# Editing a minibinder against Bacillus subtilis YwpF

The target was the uncharacterized protein YwpF from Bacillus subtilis.

Target sequence: MKTFKLVDLNVERVDKEEQSIEQFPLIDGLIINKEDGENHWLIEALVQKEHLSFFEQLQNSQSEAKVFVTITKKSNRPAQLTAAVKNIVKLEESIQVLLYGQMVTRKQQGTETILESLVKEGYTGTKLIEAFKQKL

Starting binder: QRRYDFRDVARKVRRILARYLPRRIVDRVVQLLKAVRPASQPDTISLSEVEQVLSVLKVYGQPDSVRREVIRAIQ

Predicted complex (target, then binder):
């Protein structure tokens, strides 16, 4: 395992009618590369206790979420993961949240962006599929 | 609910986990032990508080035998 300082954490909020990204100010953070050949990473986030309901809801849904992490320095480009909450430790005024998931490659991120832009341009059905194939 | 001397528990947790996990992760587990205690009782810790912290071990990929080894050492 290799460990790195986690300096910023953003989690996609998917509820109701829209998607948004919520920033969670870190009291402390650690990100761990499991080095298992399957690109698995573990995120440890120490955050204020007011965030408990958000992370408990995510844990209880057993759903994965898009997570954006900044490693080592706040000036670094964020990396994206798809991760689920695996553990929450309740402390007196804070919580520790453990998320587990996989790092998303630049190619996978680019694919999603291409699809979103094509849908906004009005491509649907077969035309969308053909336009997408041309941009891969 | 029996409470144990915190420094003794923290020493045992550190000693045992250091055989299985990198130092930075062991340091984090010890920090959790420090933080899980009520501020009014900083010199002691209960088994339930230790168990709550040790629940992280499975997420670090450790078998349940490691958790049991720590609990046996405390008792």
């Amino acid at each position: 395992m290799k460990t790195f300082k986690l300096v910023d954490l953003n989690v996609e909020r998917v509820d109701k009618e829209e998607q948004s990204i919520e920033q969670f100010p870190l009291i402390d953070g650690l990100i761990i590369n499991k080095e298992d050949g399957e690109n698995h990473w573990l995120i440890e986030a120490l955050v204020q206790k007011e965030h408990l309901s958000f992370f408990e809801q995510l844990q209880n849904s057993q759903s994965e979420a898009k997570v954006f992490v900044t490693i080592t320095k706040k000036s670094n480009r964020p990396a994206q993961l798809t991760a689920a909450v695996k553990n929450i430790v309740k402390l007196e005024e804070s919580i520790q949240v453990l998320l587990y998931g996989q790092m998303v490659t630049r190619k996978q991120q680019g694919t999603e962006t291409i699809l979103e832009s094509l849908v906004k341009e009005g491509y649907t059905g077969t035309k969308l599929i053909e336009a997408f194939k041309q941009k891969l | 609910q029996r409470r144990y001397d915190f420094r003794d528990v923290a020493r045992k947790v550190r000693r045992i986990l250091a055989r299985y996990l990198p130092r930075r992760i062991v340091d984090r587990v010890v920090q959790l032990l420090k933080a899980v205690r009520p501020a009014s009782q900083p010199d002691t810790i209960s088994l339930s508080e230790v168990e709550q912290v040790l629940s992280v071990l499975k997420v670090y990929g450790q078998p349940d035998s490691v958790r049991r080894e720590v609990i046996r050492a405390i008792q």

All structures and binding outcomes here were predicted from models of the complex, not measured.

## Arg28→His and Val59→Asn

In the starting binder, the first incumbent, Arg28 on helix 2 formed salt bridges with target Asp28 and Glu44. Val59 on helix 3 rested against target Leu42, Lys86 and Leu98. Replacing them with histidine and asparagine left predicted affinity about the same.

His28 hydrogen-bonded to target Asp28 and Gln96 and lay against Leu30 and Glu44, while Asn59 kept only target Leu98. The histidine's contacts may have offset the lost salt bridges. Neither edit was kept.

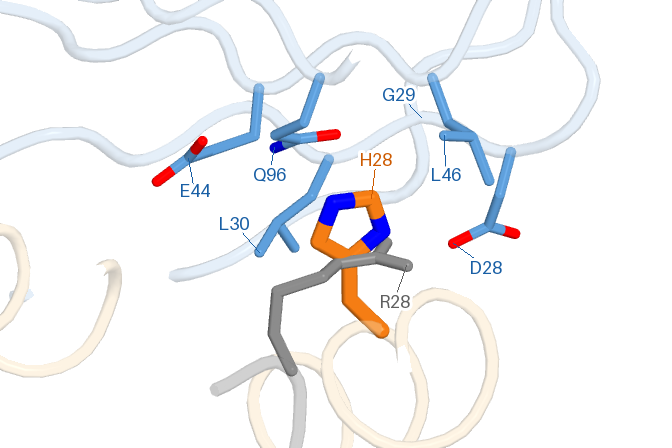
Arg28→His near target Asp28, Leu30, Glu44 and Gln96, with the old side chain gray, the new one orange and target residues blue. In every panel, a dashed line is a polar contact in that particular model; some don't hold up in repeat predictions, and the text doesn't count them.

## Ile25→Leu and Val59→Gly

Binder Ile25, on helix 2, touched target Thr3 and Ile32. It became leucine, while Val59 gave up the side chain that met target Leu42, Lys86 and Leu98. Computed binding hardly moved, and the incumbent stayed.

Leu25 kept the same partners, but Gly59 only grazed the target, and binder Val56 and Tyr60 lost packing. The valine's contacts seemed dispensable, at least in this pairing.

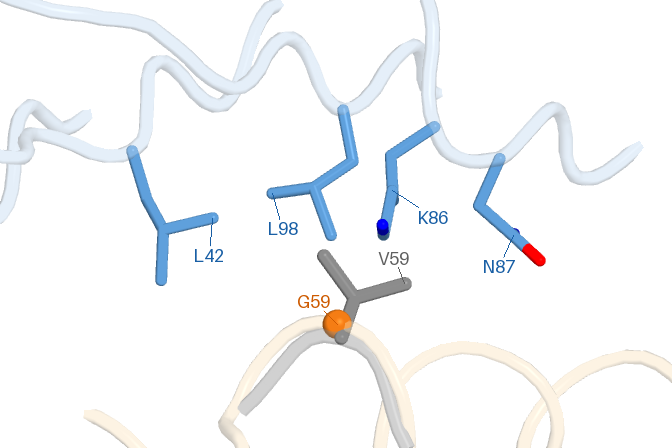
Val59→Gly beside target Leu42, Lys86, Asn87 and Leu98.

## Gln31→Val and Gln52→Glu

On helix 2, binder Gln31 just brushed target Asp28. On helix 3, Gln52 lay against target Val89 and hydrogen-bonded to the backbone of Lys90. The variant with valine and glutamate in their places was a poorer predicted binder and was dropped.

It could not be placed reliably on the target. Glutamate lacks glutamine's hydrogen-bond donor and may have suited that backbone less well, but the valine could also have contributed.

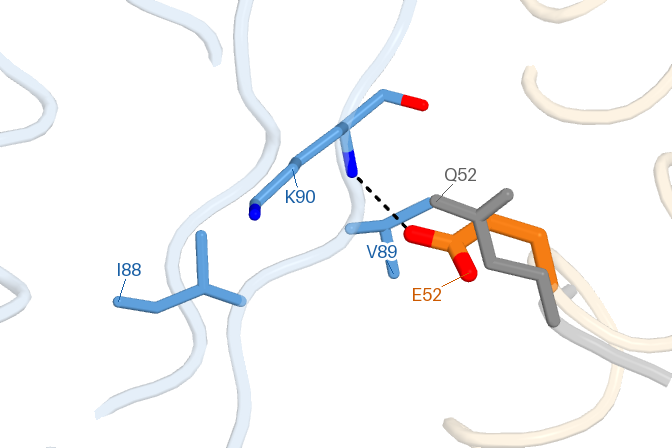
Gln52→Glu with target Ile88, Val89 and Lys90.

## Pro38→Thr

Pro38, in a binder loop, made only glancing contact with target Glu92. Threonine there brought no appreciable change in predicted affinity and was not retained.

Thr38 found no lasting partner. The hydrogen bonds from binder Ala39 to target Glu92 and from binder Ser55 to target Asn87 disappeared, while binder Val59 gained contact with that asparagine. Those bonds therefore did not appear essential.

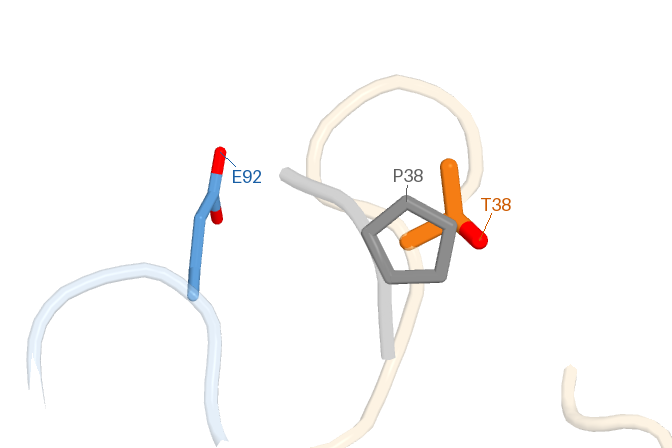
Pro38→Thr next to target Glu92.

## Ala35→Val and Tyr60→Phe

Binder Ala35, on helix 2, sat against target Leu91. Tyr60, on helix 3, touched target Leu42 and hydrogen-bonded to Glu44. Enlarging the alanine to valine and removing the tyrosine's hydroxyl produced a large predicted loss, so the incumbent stood.

The modelled pose was too uncertain for contacts to be read. The missing hydroxyl may have mattered, or the β-branched valine may have fitted the helix poorly; neither edit was tested alone.

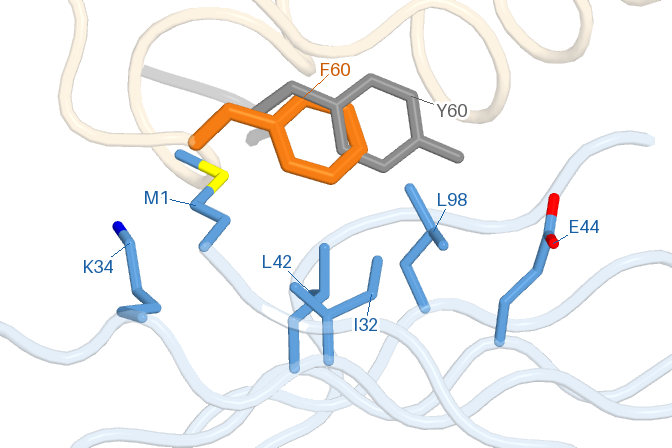
Tyr60→Phe among target Ile32, Leu42, Glu44 and Leu98.

## Gln52→Trp

This edit put tryptophan where binder Gln52 had met target Val89 and the backbone of Lys90. Predicted affinity fell sharply, and the variant was discarded.

No dependable binding arrangement emerged, but the loss belonged to position 52 alone. A broad, rigid ring probably could not approach the target strand as a slender, polar side chain had.

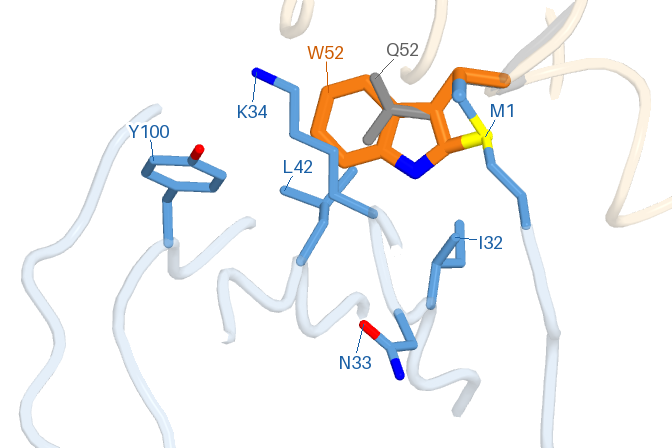
Gln52→Trp, with the old binder laid onto the new pose and target Met1, Ile32, Lys34, Leu42 and Tyr100 drawn.

## Leu32→Tyr

Binder Leu32, on helix 2, leaned on target Gln96. With tyrosine in its place, computed binding stayed roughly level.

Tyr32 reached target Glu44 and Leu91 as well as Gln96, and hydrogen-bonded to the glutamate. The cost of stripping water from these polar groups may have cancelled the benefit of the added contacts. The incumbent kept its leucine.

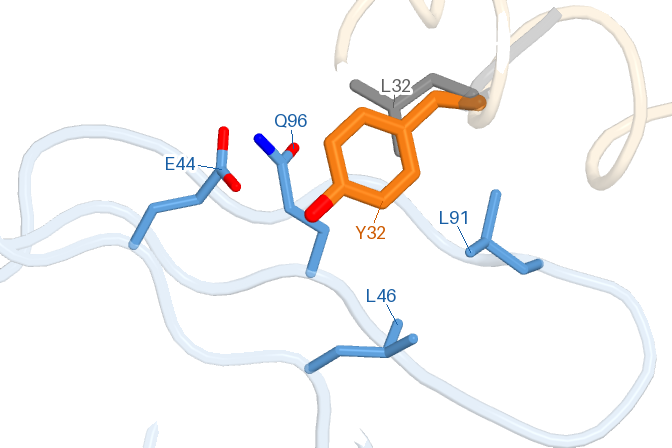
Leu32→Tyr with target Glu44, Leu46, Leu91 and Gln96.

## Gln31→Lys and Val36→Leu

Binder Gln31, which skimmed target Asp28, became lysine. Further along helix 2, Val36, which touched target Leu91, became leucine. The pair gave a predicted gain, and this variant became the incumbent.

Leu36 still met target Leu91, and Lys31 had no consistent partner. Binder Leu32 gained contact with target Val89, while binder Ala39 lost its bond to target Glu92. Longer-range attraction between the lysine and target Asp28 might have helped, but the contacts did not establish which edit mattered.

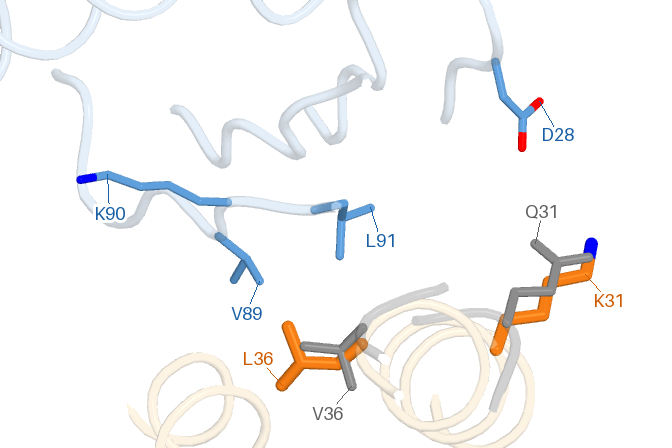
Val36→Leu and Gln31→Lys with target Asp28, Val89, Lys90 and Leu91.

## Arg24→Gln and Gln52→Arg

In the new incumbent, Arg24 on helix 2 touched and hydrogen-bonded to target Thr3, while binder Gln52 now scarcely reached target Val89 and Lys90. When the arginine became glutamine and the glutamine became arginine, computed binding went up substantially. Both edits were carried forward.

Gln24 made only faint contact with target Thr3, whereas Arg52 hydrogen-bonded to the backbone of target Lys90. A long, flexible donor plausibly suited that strand, although the edit at 24 could have shared the credit. Net charge was unchanged, so the placement of the side chains was the likelier cause.

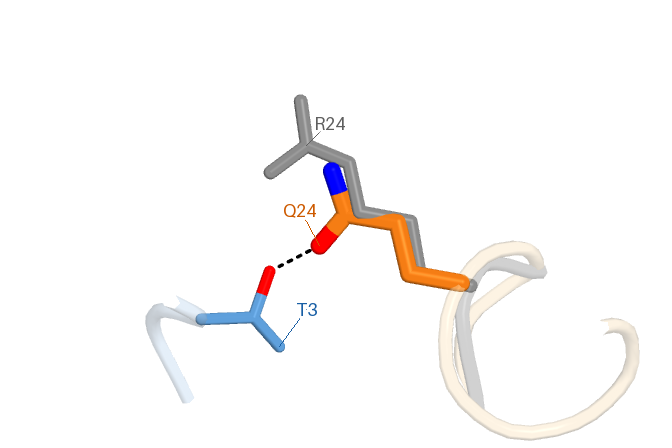
Arg24→Gln beside target Thr3.

## Lys31→Gln and Val56→Ala

By this stage, binder Lys31 formed a salt bridge with target Asp28, and Val56 on helix 3 rested on target Leu98. Restoring glutamine and trimming the valine to alanine made a poorer predicted binder, which was set aside.

Both new side chains barely reached the target. Binder Leu32 also lost target Val89, and binder Tyr60 lost its hydrogen bond to target Glu44. Removing the charge pair, loosening the hydrophobic packing, or both could have explained the decline.

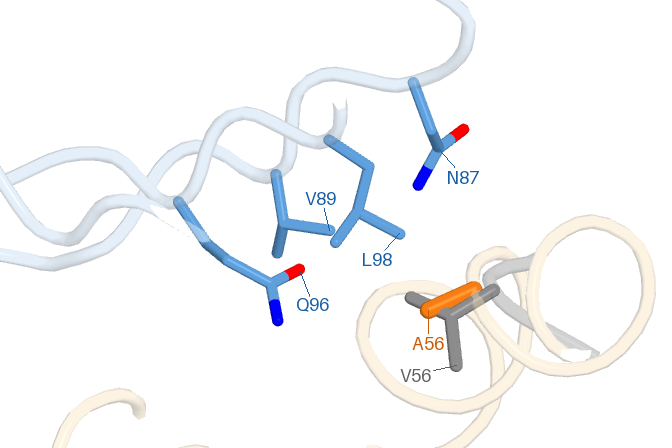
Val56→Ala facing target Asn87, Val89, Gln96 and Leu98.

## Ala35→Met

Methionine replaced binder Ala35, whose methyl group touched target Leu91. Predicted affinity was essentially unchanged, and alanine stayed.

Met35 retained target Leu91 and extended to Leu46. The position apparently had room for a long, flexible side chain without rewarding it, so size alone at 35 was an unlikely explanation for the earlier loss involving valine.

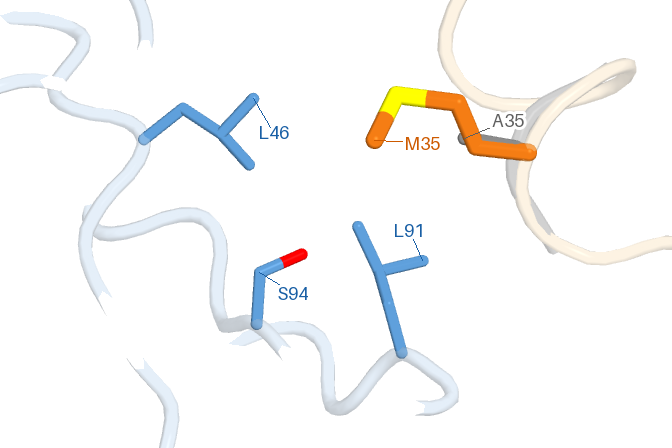
Ala35→Met near target Leu46, Leu91 and Ser94.

## Arg52→Asp and Val59→Trp

Binder Arg52, bonded to the backbone of target Lys90, became aspartate. Binder Val59, set against target Leu42, Lys86 and Leu98, became tryptophan. Computed binding went down steeply, and neither edit survived.

Asp52 lost the bond and merely brushed target Val89. Trp59 kept target Leu42 and Lys86 and made a backbone hydrogen bond to Lys34, but no longer packed against Leu98. Binder Leu32 and Ala35 both lost target Leu91. The short acid probably could not replace arginine as a donor, and the bulky ring may have shifted the helices.

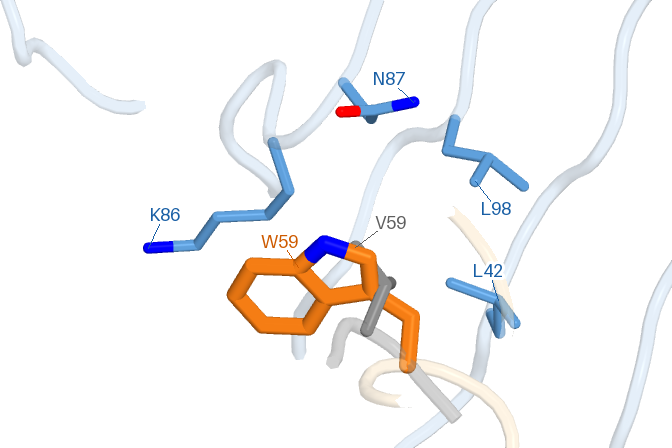
Val59→Trp against target Leu42, Lys86, Asn87 and Leu98.

## Ile25→Leu

Binder Ile25 now touched target Met1 and Ile32. Exchanging it for leucine, this time on its own, caused a large predicted loss, and the incumbent remained.

Leu25 met the same residues, but binder Ala35, Val59 and Tyr60 lost contact with target Leu91, Leu42 and Ile32, respectively. Different branching may have altered how the binder was seated. Because this edit had been tolerated alongside Val59→Gly in the starting design, its effect seemed to depend on the surrounding sequence.

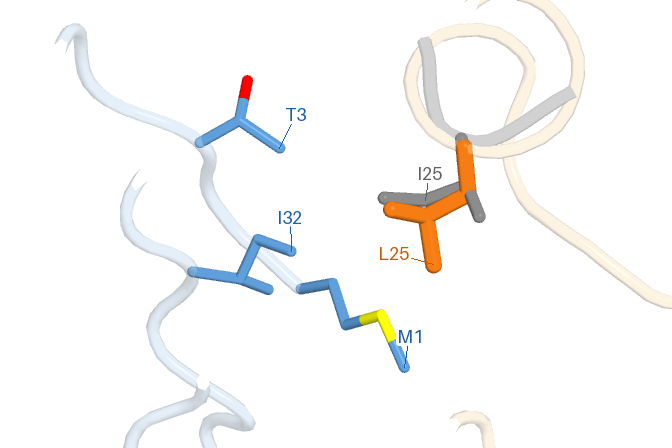
Ile25→Leu with target Met1, Thr3 and Ile32.

## Leu36→Val

Binder Leu36, in contact with target Leu91, was returned to the original valine. Predicted affinity rose, making this variant the incumbent.

Val36 touched the same target leucine, so the contacts did not explain the gain. The result hinted that Lys31 had been the useful half of the earlier pair, though positions 24 and 52 had changed since then.

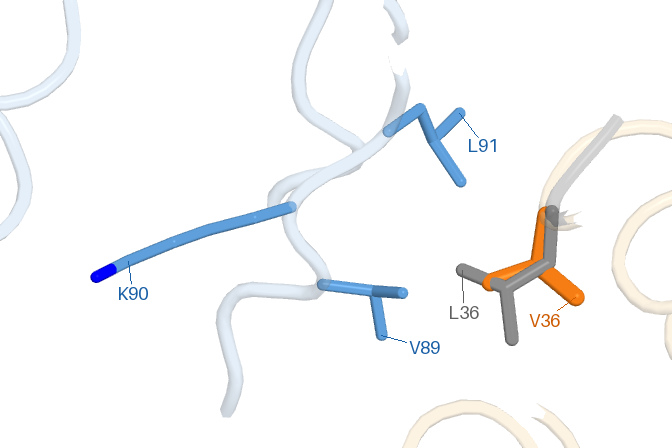
Leu36→Val beside target Val89, Lys90 and Leu91.

## What the predictions favored

The best design overall carried Arg24→Gln, Gln31→Lys and Gln52→Arg, and was a far better predicted binder than the start.

Final binder: QRRYDFRDVARKVRRILARYLPRQIVDRVVKLLKAVRPASQPDTISLSEVERVLSVLKVYGQPDSVRREVIRAIQ

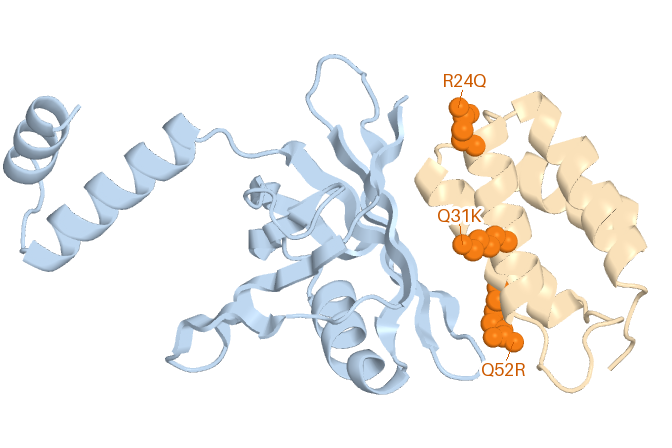
The final complex, with the target pale blue, the binder pale orange and side chains that differ from the start as orange spheres.

The predictions favored helices 2 and 3 lying across the target's strands with modest hydrophobic side chains at the center. Binder Leu32, Ala35 and Val36 gathered around target Leu91, and binder Val56 and Val59 covered target Leu98. Binder Tyr60 met target Ile32 and Leu42, while binder Ile25 touched target Met1. In the later designs, single edits supported isoleucine over leucine at 25 and valine over leucine at 36.

Around that center, the favored design offered positive charges and hydrogen-bond donors. Binder Arg28 paired with target Asp28 and Glu44, binder Lys31 paired with the same aspartate, and binder Arg52 reached the backbone of target Lys90. The predicted gains involving Gln24, Lys31 and Arg52 all came from paired edits, leaving their individual contributions uncertain.

The predictions argued most directly against tryptophan at binder position 52 and, in the later background, leucine at 25. Paired edits also cast doubt on an acid at 52, tryptophan at 59, valine at 35 with phenylalanine at 60, and shrinking Val56 while removing Lys31. Tyrosine at 32 and methionine at 35 added contacts without a predicted gain. Overall, the models favored compact hydrophobic packing, basic residues facing target Asp28 and Glu44, and a long, flexible donor at binder position 52.